The target is a tail assembly chaperone.

Target sequence: MDADDAAAAAAEREALNKAVVTLEWKGQTFTLPKRRGRWPTKAAREFARGNHLEGIAVILGDEAYARLEELCPVVDDLNEFADYAGEKIQSECVS

Starting minibinder sequence: SVIKKLEKLSKQMQAVDKRIEAEEAKNGKPSEKSKKEFKKIANEISKTIKKHGKEVSVEKKLYLYLQYIPPNNN

Predicted starting complex, target first:
Amino acid sequence: MDADDAAAAAAEREALNKAVVTLEWKGQTFTLPKRRGRWPTKAAREFARGNHLEGIAVILGDEAYARLEELCPVVDDLNEFADYAGEKIQSECVS
Amino acid sequence: SVIKKLEKLSKQMQAVDKRIEAEEAKNGKPSEKSKKEFKKIANEISKTIKKHGKEVSVEKKLYLYLQYIPPNNN
């Protein structure tokens, strides 16, 4: 592997570390790091404790999570968001 | 049970993720075999949730969906 190939591989890896998944739902935009290794450590801790919503809130950030809560006053609304997010993430995992 | 099936699939996904991380560290990218396995497990989890999602809490469903973010989709 020559130096140009190594530099290209390093640049690609750095771009993946900064990449985000973008979710656009009900006129609002939510982003989260594409690589799980870039998720906050606190989120991983909350998931290990079984506190799934708290972990998600840490990943999205306080401002974005507050916007999500305003869009989802009842559990059915949050379930709609979850289904949208699942479909969006699944489609980006195309084959 | 649905929960037991999803726990098994989630454990399998965690194992594949760990292997992919090692492959990326060693070779710069995941192997094609590991990418196929990741997609297969992700599709099975998705099908299970869609078929039996009423038995899974919304917060657990959302958490499970976040596990499908591919480690490398370039």

Nothing here rests on a binding experiment: every structure and every effect is a computed prediction.

## Variant 1: A42H/P71Y

The double swap A42H/P71Y is predicted to weaken binding. In the starting binder, Ala42 in helix 2 has no steady contact with the target, and Pro71, in the loop after helix 3, only grazes the target's Arg35. Both give way to bulky aromatic side chains, and the model can no longer place the binder reliably. The sparse original contacts do not reveal which swap is responsible. The starting design remains the parent sequence, the one on which new swaps are made.

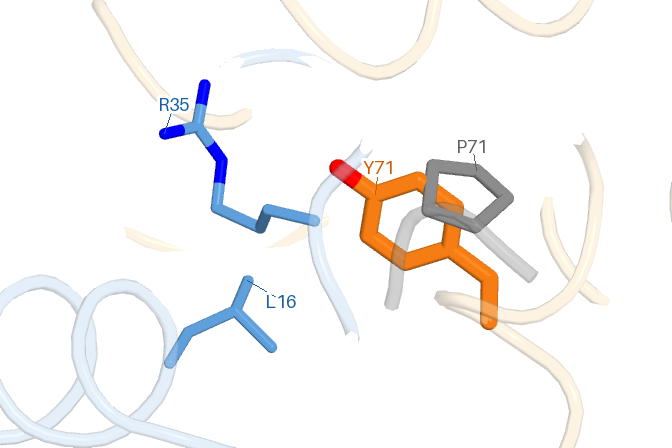
P71Y is shown near the target's Leu16 and Arg35, with the old side chain in gray, the new one in orange and target residues in blue. Throughout, dashed lines are the polar contacts of just the one model drawn; only those that persist from model to model count as bonds in the text.

## Variant 2: K39I/L62K

With K39I/L62K, the design is far less likely to bind, by the model, and no dependable complex emerges. The binder's Lys39, in helix 2, rests against the target's Ser95 and hydrogen-bonds to its backbone. Leu62, in helix 3, nestles among the target's Ile56, Phe81 and Ala82. Burying lysine there would strip water from a charged group without offering it a partner. That is a plausible cause, although the swap at position 39 may contribute.

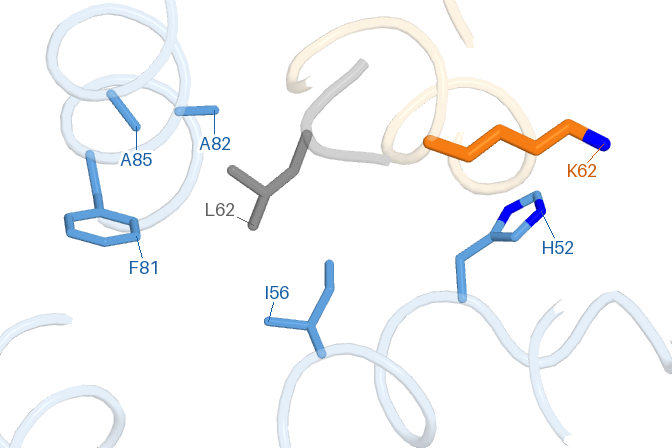
L62K is overlaid on the parent's pose, near the target's Ile56, Phe81 and Ala82.

## Variant 3: L62I/I69Q

L62I/I69Q is predicted to be very harmful, leaving the binder's placement uncertain. Isoleucine keeps binder position 62 hydrophobic, but it branches closer to the backbone than leucine and may fit the same patch less well. In the binder's loop, Ile69 lies against the target's Lys34 and Ile89, where glutamine would replace hydrocarbon with a polar amide. The change of shape and the change of polarity cannot be judged separately here.

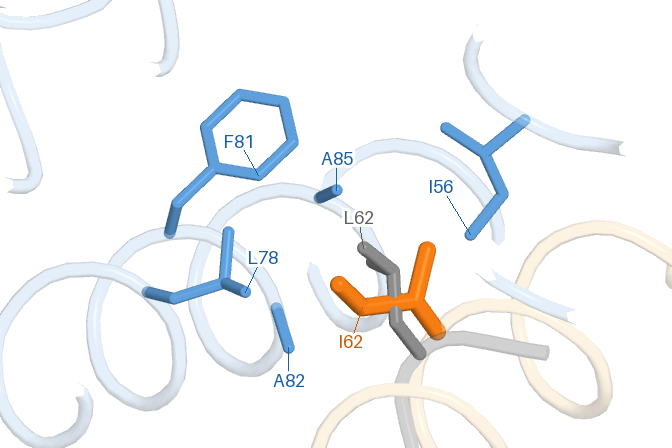
L62I appears with the target's Ile56, Leu78, Phe81 and Ala82.

## Variant 4: L62E

On its own, L62E is predicted to weaken binding sharply, and the model finds no convincing arrangement of the two chains. This variant isolates binder position 62, putting a carboxylate where leucine meets the target's Ile56, Phe81 and Ala82. Read alongside the lysine and isoleucine variants, it suggests that this patch needs a nonpolar side chain, and perhaps leucine's particular shape.

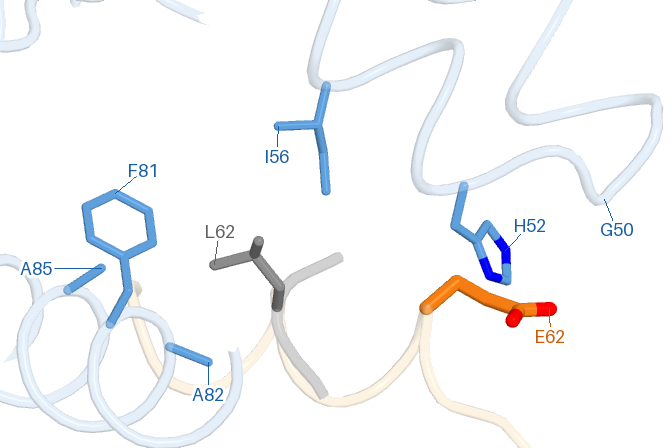
L62E is superimposed on the parent's pose, among target residues including His52, Ile56, Phe81 and Ala82.

## Variant 5: P71V

P71V is predicted to strengthen binding greatly. Where the binder's proline only brushes the target's Arg35, valine forms a backbone-to-backbone hydrogen bond with the target's Gly37. Proline has no amide hydrogen and restricts the chain's geometry, so the benefit may come mostly from freeing the backbone.

The effects reach beyond the loop. The binder's Pro70 leaves the target's Cys93, while in helix 2, Lys39 and Ala42 settle against the target's Val94 and Ser46 gains a hydrogen bond to the target's Gln90. This variant becomes the parent sequence.

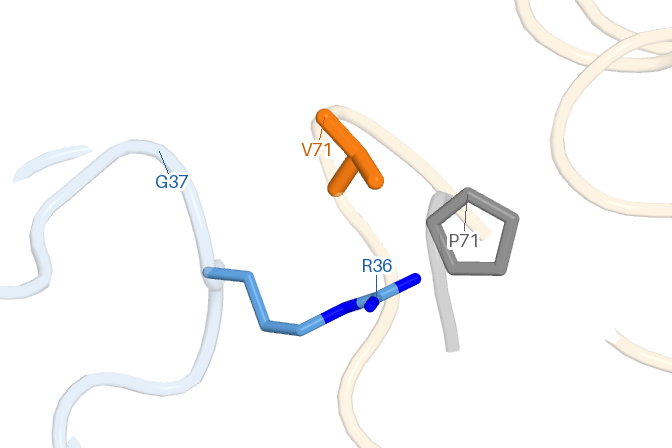
P71V is shown beside the target's Arg36 and Gly37, with the earlier binder overlaid on the new pose.

## Variant 6: Q14D

The model rates Q14D as much less likely to bind than the parent sequence and cannot dock it with confidence. Gln14, in the binder's helix 1, has no lasting contact with the target, so contacts do not explain the result. Aspartate is a poorer helix former than glutamine and might disturb the binder's own fold.

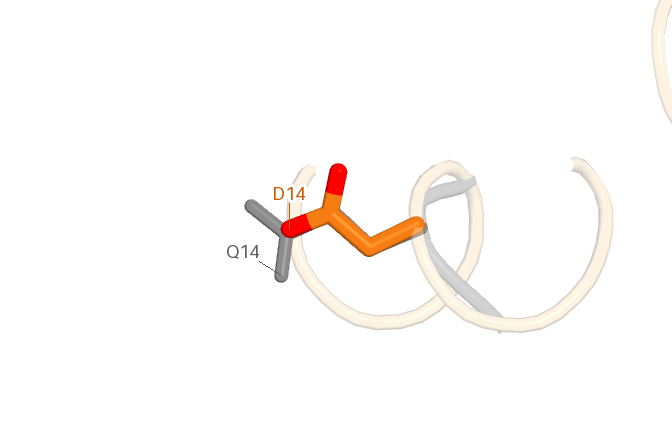
Q14D is overlaid on the parent's pose, with no target residue near enough to draw.

## Variant 7: N43K

N43K is predicted to be strongly harmful. Asn43, in the binder's helix 2, hydrogen-bonds to the target's Gln90, whereas lysine makes only glancing contact with it. A new contact between the binder's Tyr68 and the target's Ile89 does not compensate. The short amide probably meets Gln90 at a distance and angle that the long, flexible lysine cannot easily reproduce.

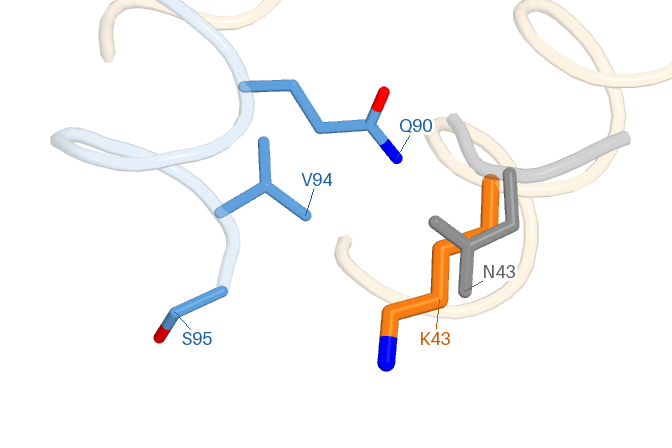
N43K is drawn with the target's Gln90, Val94 and Ser95.

## Variant 8: K60M

A large weakening of binding is predicted for K60M, which yields no trustworthy complex. In the parent sequence, Lys60 of helix 3 only skims the target's His52, too little contact to account for such a loss. Methionine has similar length but no charge, so the lysine may matter for electrostatics or for the binder's own structure.

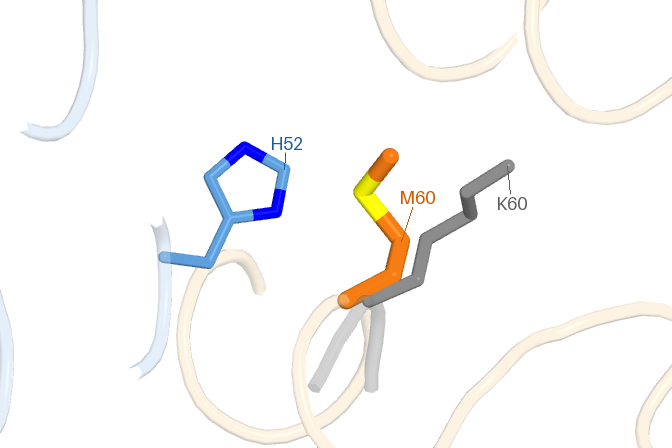
K60M appears next to the target's His52.

## Variant 9: Y63L

Y63L makes the design far less likely to bind, by the model, and its bound position is unresolved. The binder's Tyr63, in helix 3, lies against the target's Phe47 and His52. Leucine is hydrophobic too, but it is shorter and has no flat face to offer those rings. The likely lesson is that this site needs aromatic shape and reach.

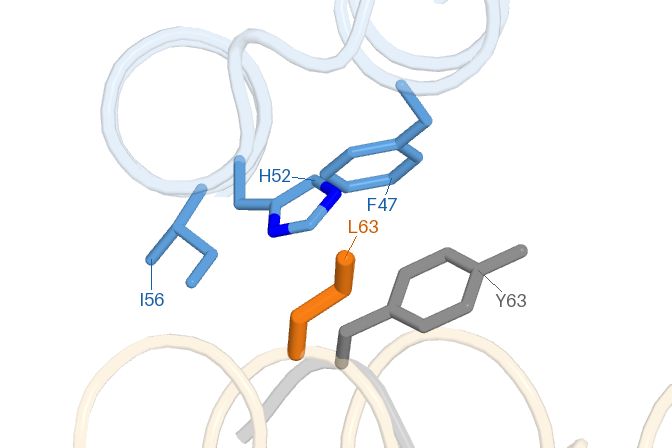
Y63L is shown with the target's Phe47, His52 and Ile56.

## Variant 10: K39L/K60I

K39L/K60I is predicted to weaken binding severely, with no reliable placement of the binder. In the parent sequence, Lys39 leans on the target's Val94 and Lys60 has marginal contact with the target's His52. Both swaps trade a positive charge for hydrocarbon. The result agrees with K60M, so losing Lys60 could be sufficient, which leaves the effect of Leu39 unknown.

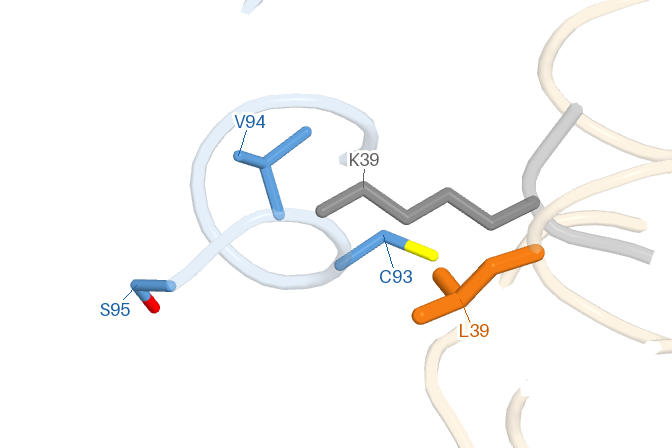
K39L is seen near the target's Cys93, Val94 and Ser95.

## Variant 11: E59Y/I69L

The pair E59Y/I69L is predicted to be harmful. At position 59 in the binder's helix 3, tyrosine keeps glutamate's contact with the target's Leu53 but exchanges His52 for Leu78.

In the parent sequence, Ile69 is by now enclosed by the target's Leu32, Lys34, Arg35, Arg36, Trp39 and Ile89. Leucine retains the backbone hydrogen bond to Arg36, but its packing shifts to the target's Lys34, Ile89 and Cys93. Elsewhere, the binder's Tyr68 reaches the target's Ile89 and the binder's Leu66 loses the target's Ile56. A looser fit at position 69 is a reasonable explanation, though neither swap is tested alone.

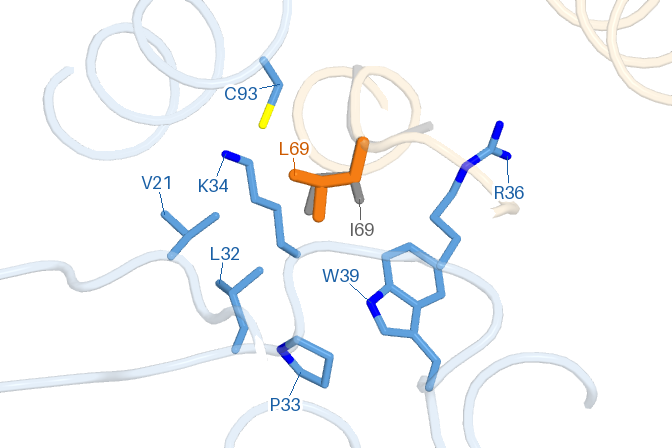
I69L is drawn among target residues including Leu32, Lys34, Arg36, Trp39 and Cys93.

## Variant 12: D17W/P70W

By the model, D17W/P70W is much less likely to bind, and no clear complex forms. Asp17, in the binder's helix 1, makes a salt bridge with the target's Arg36, while the binder's Pro70 hydrogen-bonds to that same arginine, backbone to backbone. Tryptophan at position 17 cannot keep the charge pair, and at position 70 it may reshape the loop. Either could loosen the hold on Arg36.

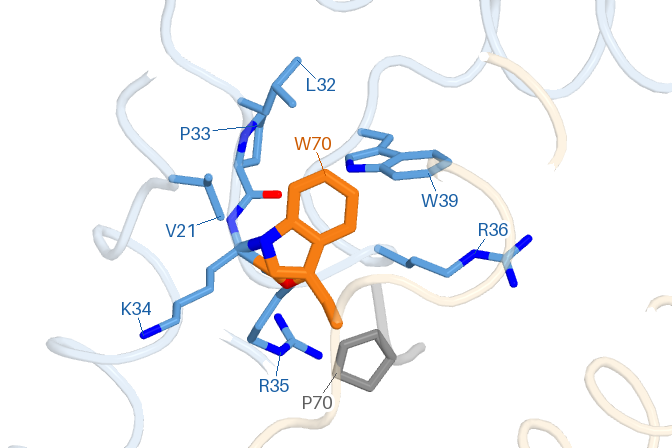
P70W is shown with target residues including Lys34, Arg35, Arg36 and Trp39.

## Variant 13: E59H/K60A

E59H/K60A is predicted to be highly harmful, and the model cannot settle on a binding position. These neighbors in the binder's helix 3 both face the target's His52, with Glu59 also touching the target's Leu53. Every variant that removes Lys60 has fared badly, which makes K60A a suspect, but histidine at position 59 may share the blame.

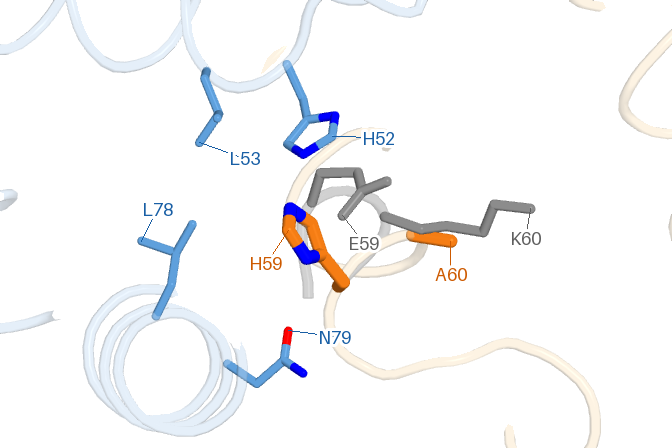
E59H/K60A appears with the target's His52, Leu53, Leu78 and Asn79.

## Variant 14: F38S

Binding is predicted to weaken greatly with F38S, for which no credible complex is found. Phe38, in the binder's helix 2, hardly reaches the target's Val94, so the interface offers little explanation. A large aromatic residue often helps hold a small helical bundle together, and a small polar serine may leave a gap within the binder.

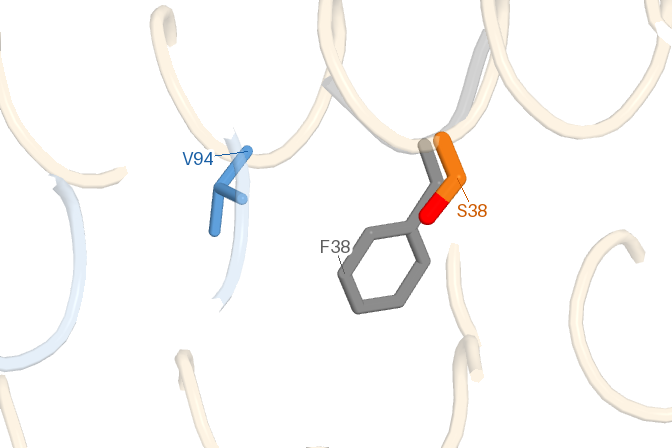
F38S is laid over the parent's pose, beside the target's Val94.

## Variant 15: I69K

I69K leaves the design far less likely to bind, by the model. The binder's Ile69 fills a site that includes the target's Leu32, Trp39 and Ile89. Lysine loses that packing and the backbone hydrogen bond to the target's Arg36, and merely brushes the target's Lys34 and Arg35.

The binder also shifts. Its Glu21 gains a salt bridge to the target's Arg35 and a hydrogen bond to the backbone of the target's Gly37, and its Glu24 meets the target's Leu16. However, its Ala42 and Tyr68 leave the target's Val94, and its Leu66 leaves the target's Trp39. The new contacts apparently cannot replace a hydrophobic anchor.

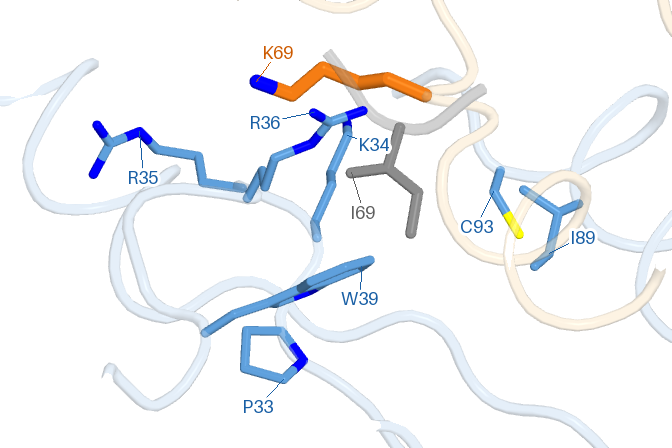
I69K is pictured with target residues including Lys34, Arg35, Trp39 and Ile89.

## Variant 16: V58M/Y68A

V58M/Y68A, both in the binder's helix 3, is predicted to weaken binding substantially. Methionine keeps valine's contacts with the target's Leu78 and Asn79 and adds Leu53. Alanine, however, scarcely reaches the target's Gln90 and Val94, which Tyr68 covers.

The binder's Ser46 also loses its hydrogen bond to Gln90, its Ile69 exchanges the target's Trp39 for Cys93, and its Val71 gains contact with the target's Arg36. Removal of the tyrosine ring seems the likelier cause, but the pair does not prove it.

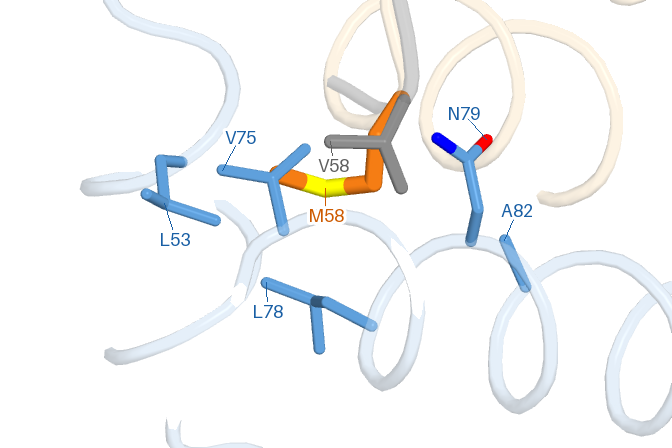
V58M is shown near target residues including Leu53, Leu78 and Asn79.

## Variant 17: D17E/S46L

The model predicts D17E/S46L to be very harmful and gives no firm placement for the binder. Glutamate preserves the charge with which the binder's Asp17 pairs with the target's Arg36, but its extra length could alter the geometry. Leucine cannot make the side-chain hydrogen bond that links the binder's Ser46 to the target's Gln90. Either polar contact, or both, may lie behind the loss.

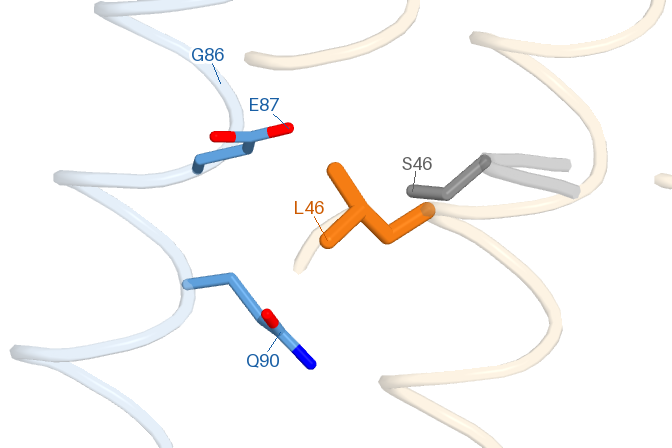
S46L appears with the target's Gly86, Glu87 and Gln90.

## Variant 18: N72W

With N72W, binding is predicted to be much weaker. The binder's loop residue Asn72 hydrogen-bonds to the target's Arg35 through both backbone and side chain, whereas tryptophan makes a backbone hydrogen bond to the target's Lys34.

Nearby, the binder's Gln67 switches from a side-chain to a backbone hydrogen bond with the target's Arg36, and its Ile69 and Pro70 pick up the target's Val21 and Cys93, respectively. The binder's Lys39 and Ala42 both lose the target's Val94. The bulky ring seems to rearrange the loop at the expense of helix 2.

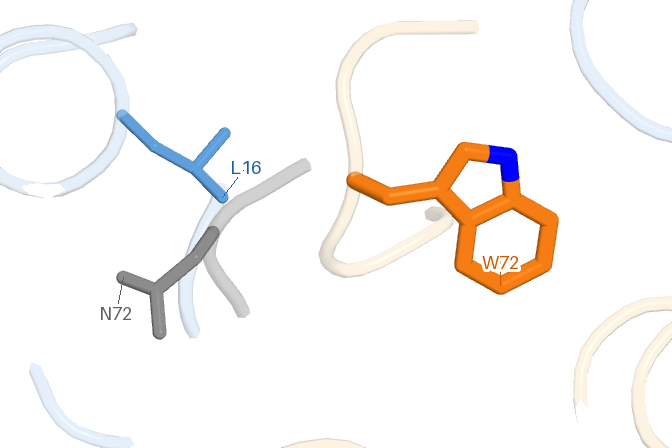
N72W is drawn with the target's Leu16, with the earlier binder superimposed on the new pose.

## Variant 19: L66F/V71Q

L66F/V71Q is predicted to be helpful. At position 66 in the binder's helix 3, phenylalanine keeps leucine's contacts with the target's Leu32, Trp39 and Ile56 and extends to the target's Ile59 and Ile89. In the loop, Gln71 preserves the backbone hydrogen bond with the target's Gly37 and also lies against the target's Arg36.

The binder's Phe38 now rests on the target's Val94, and its Leu62 gains the target's Leu78. The larger ring probably fills a hydrophobic pocket more completely, while glutamine adds contact without giving up the backbone bond. Neither swap can be credited alone, and both are carried forward.

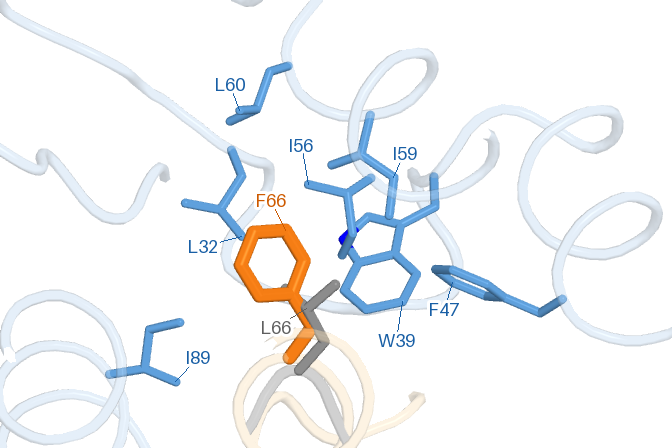
L66F is shown among target residues including Leu32, Trp39, Ile56, Ile59 and Ile89.

## The resulting design

Variant 19 is the best design overall. It differs from the start by L66F/P71Q and is far more likely to bind, by the model.

Final sequence: SVIKKLEKLSKQMQAVDKRIEAEEAKNGKPSEKSKKEFKKIANEISKTIKKHGKEVSVEKKLYLYFQYIPQNNN

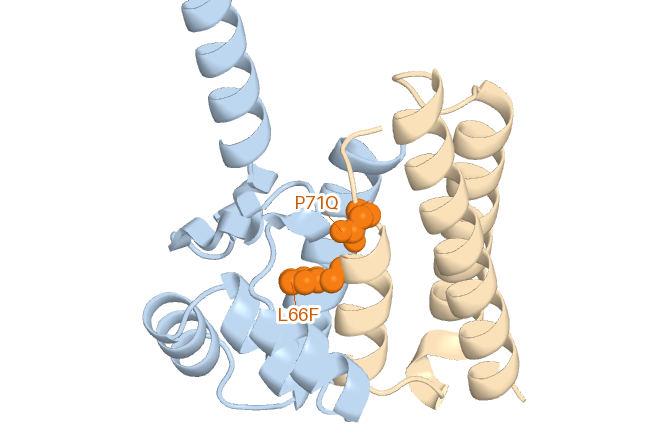
The whole final complex is shown with the target in pale blue, the binder in pale orange and the side chains changed by L66F/P71Q as orange spheres.

## What this target wants from a binder

The predictions favor a hydrophobic face on helix 3, continued into the following loop. Leucine at binder position 62 suits the target's Ile56, Leu78, Phe81 and Ala82. An aromatic ring at 63 suits the target's Phe47 and His52, and isoleucine at 69 fits among the target's Leu32, Trp39 and Ile89. The best design also has phenylalanine at 66, reaching the target's Ile59, and tyrosine at 68, covering the target's Gln90 and Val94, though both positions are tested only in paired swaps.

Around this core, the predictions favor well-placed polar groups: the binder's Asp17 for the target's Arg36, its Asn43 and Ser46 for the target's Gln90, and its Asn72 for the target's Arg35. Binder position 71 does best with a residue whose backbone can bond to the target's Gly37, as valine and glutamine do.

The changes to avoid, by the model, are charges at binder positions 62 and 69, loss of the aromatic rings, and long or bulky replacements for the short hydrogen-bonding residues. The binder's Gln14, Phe38 and Lys60 are also worth keeping, since swaps there are predicted to be very harmful despite little or no contact with the target.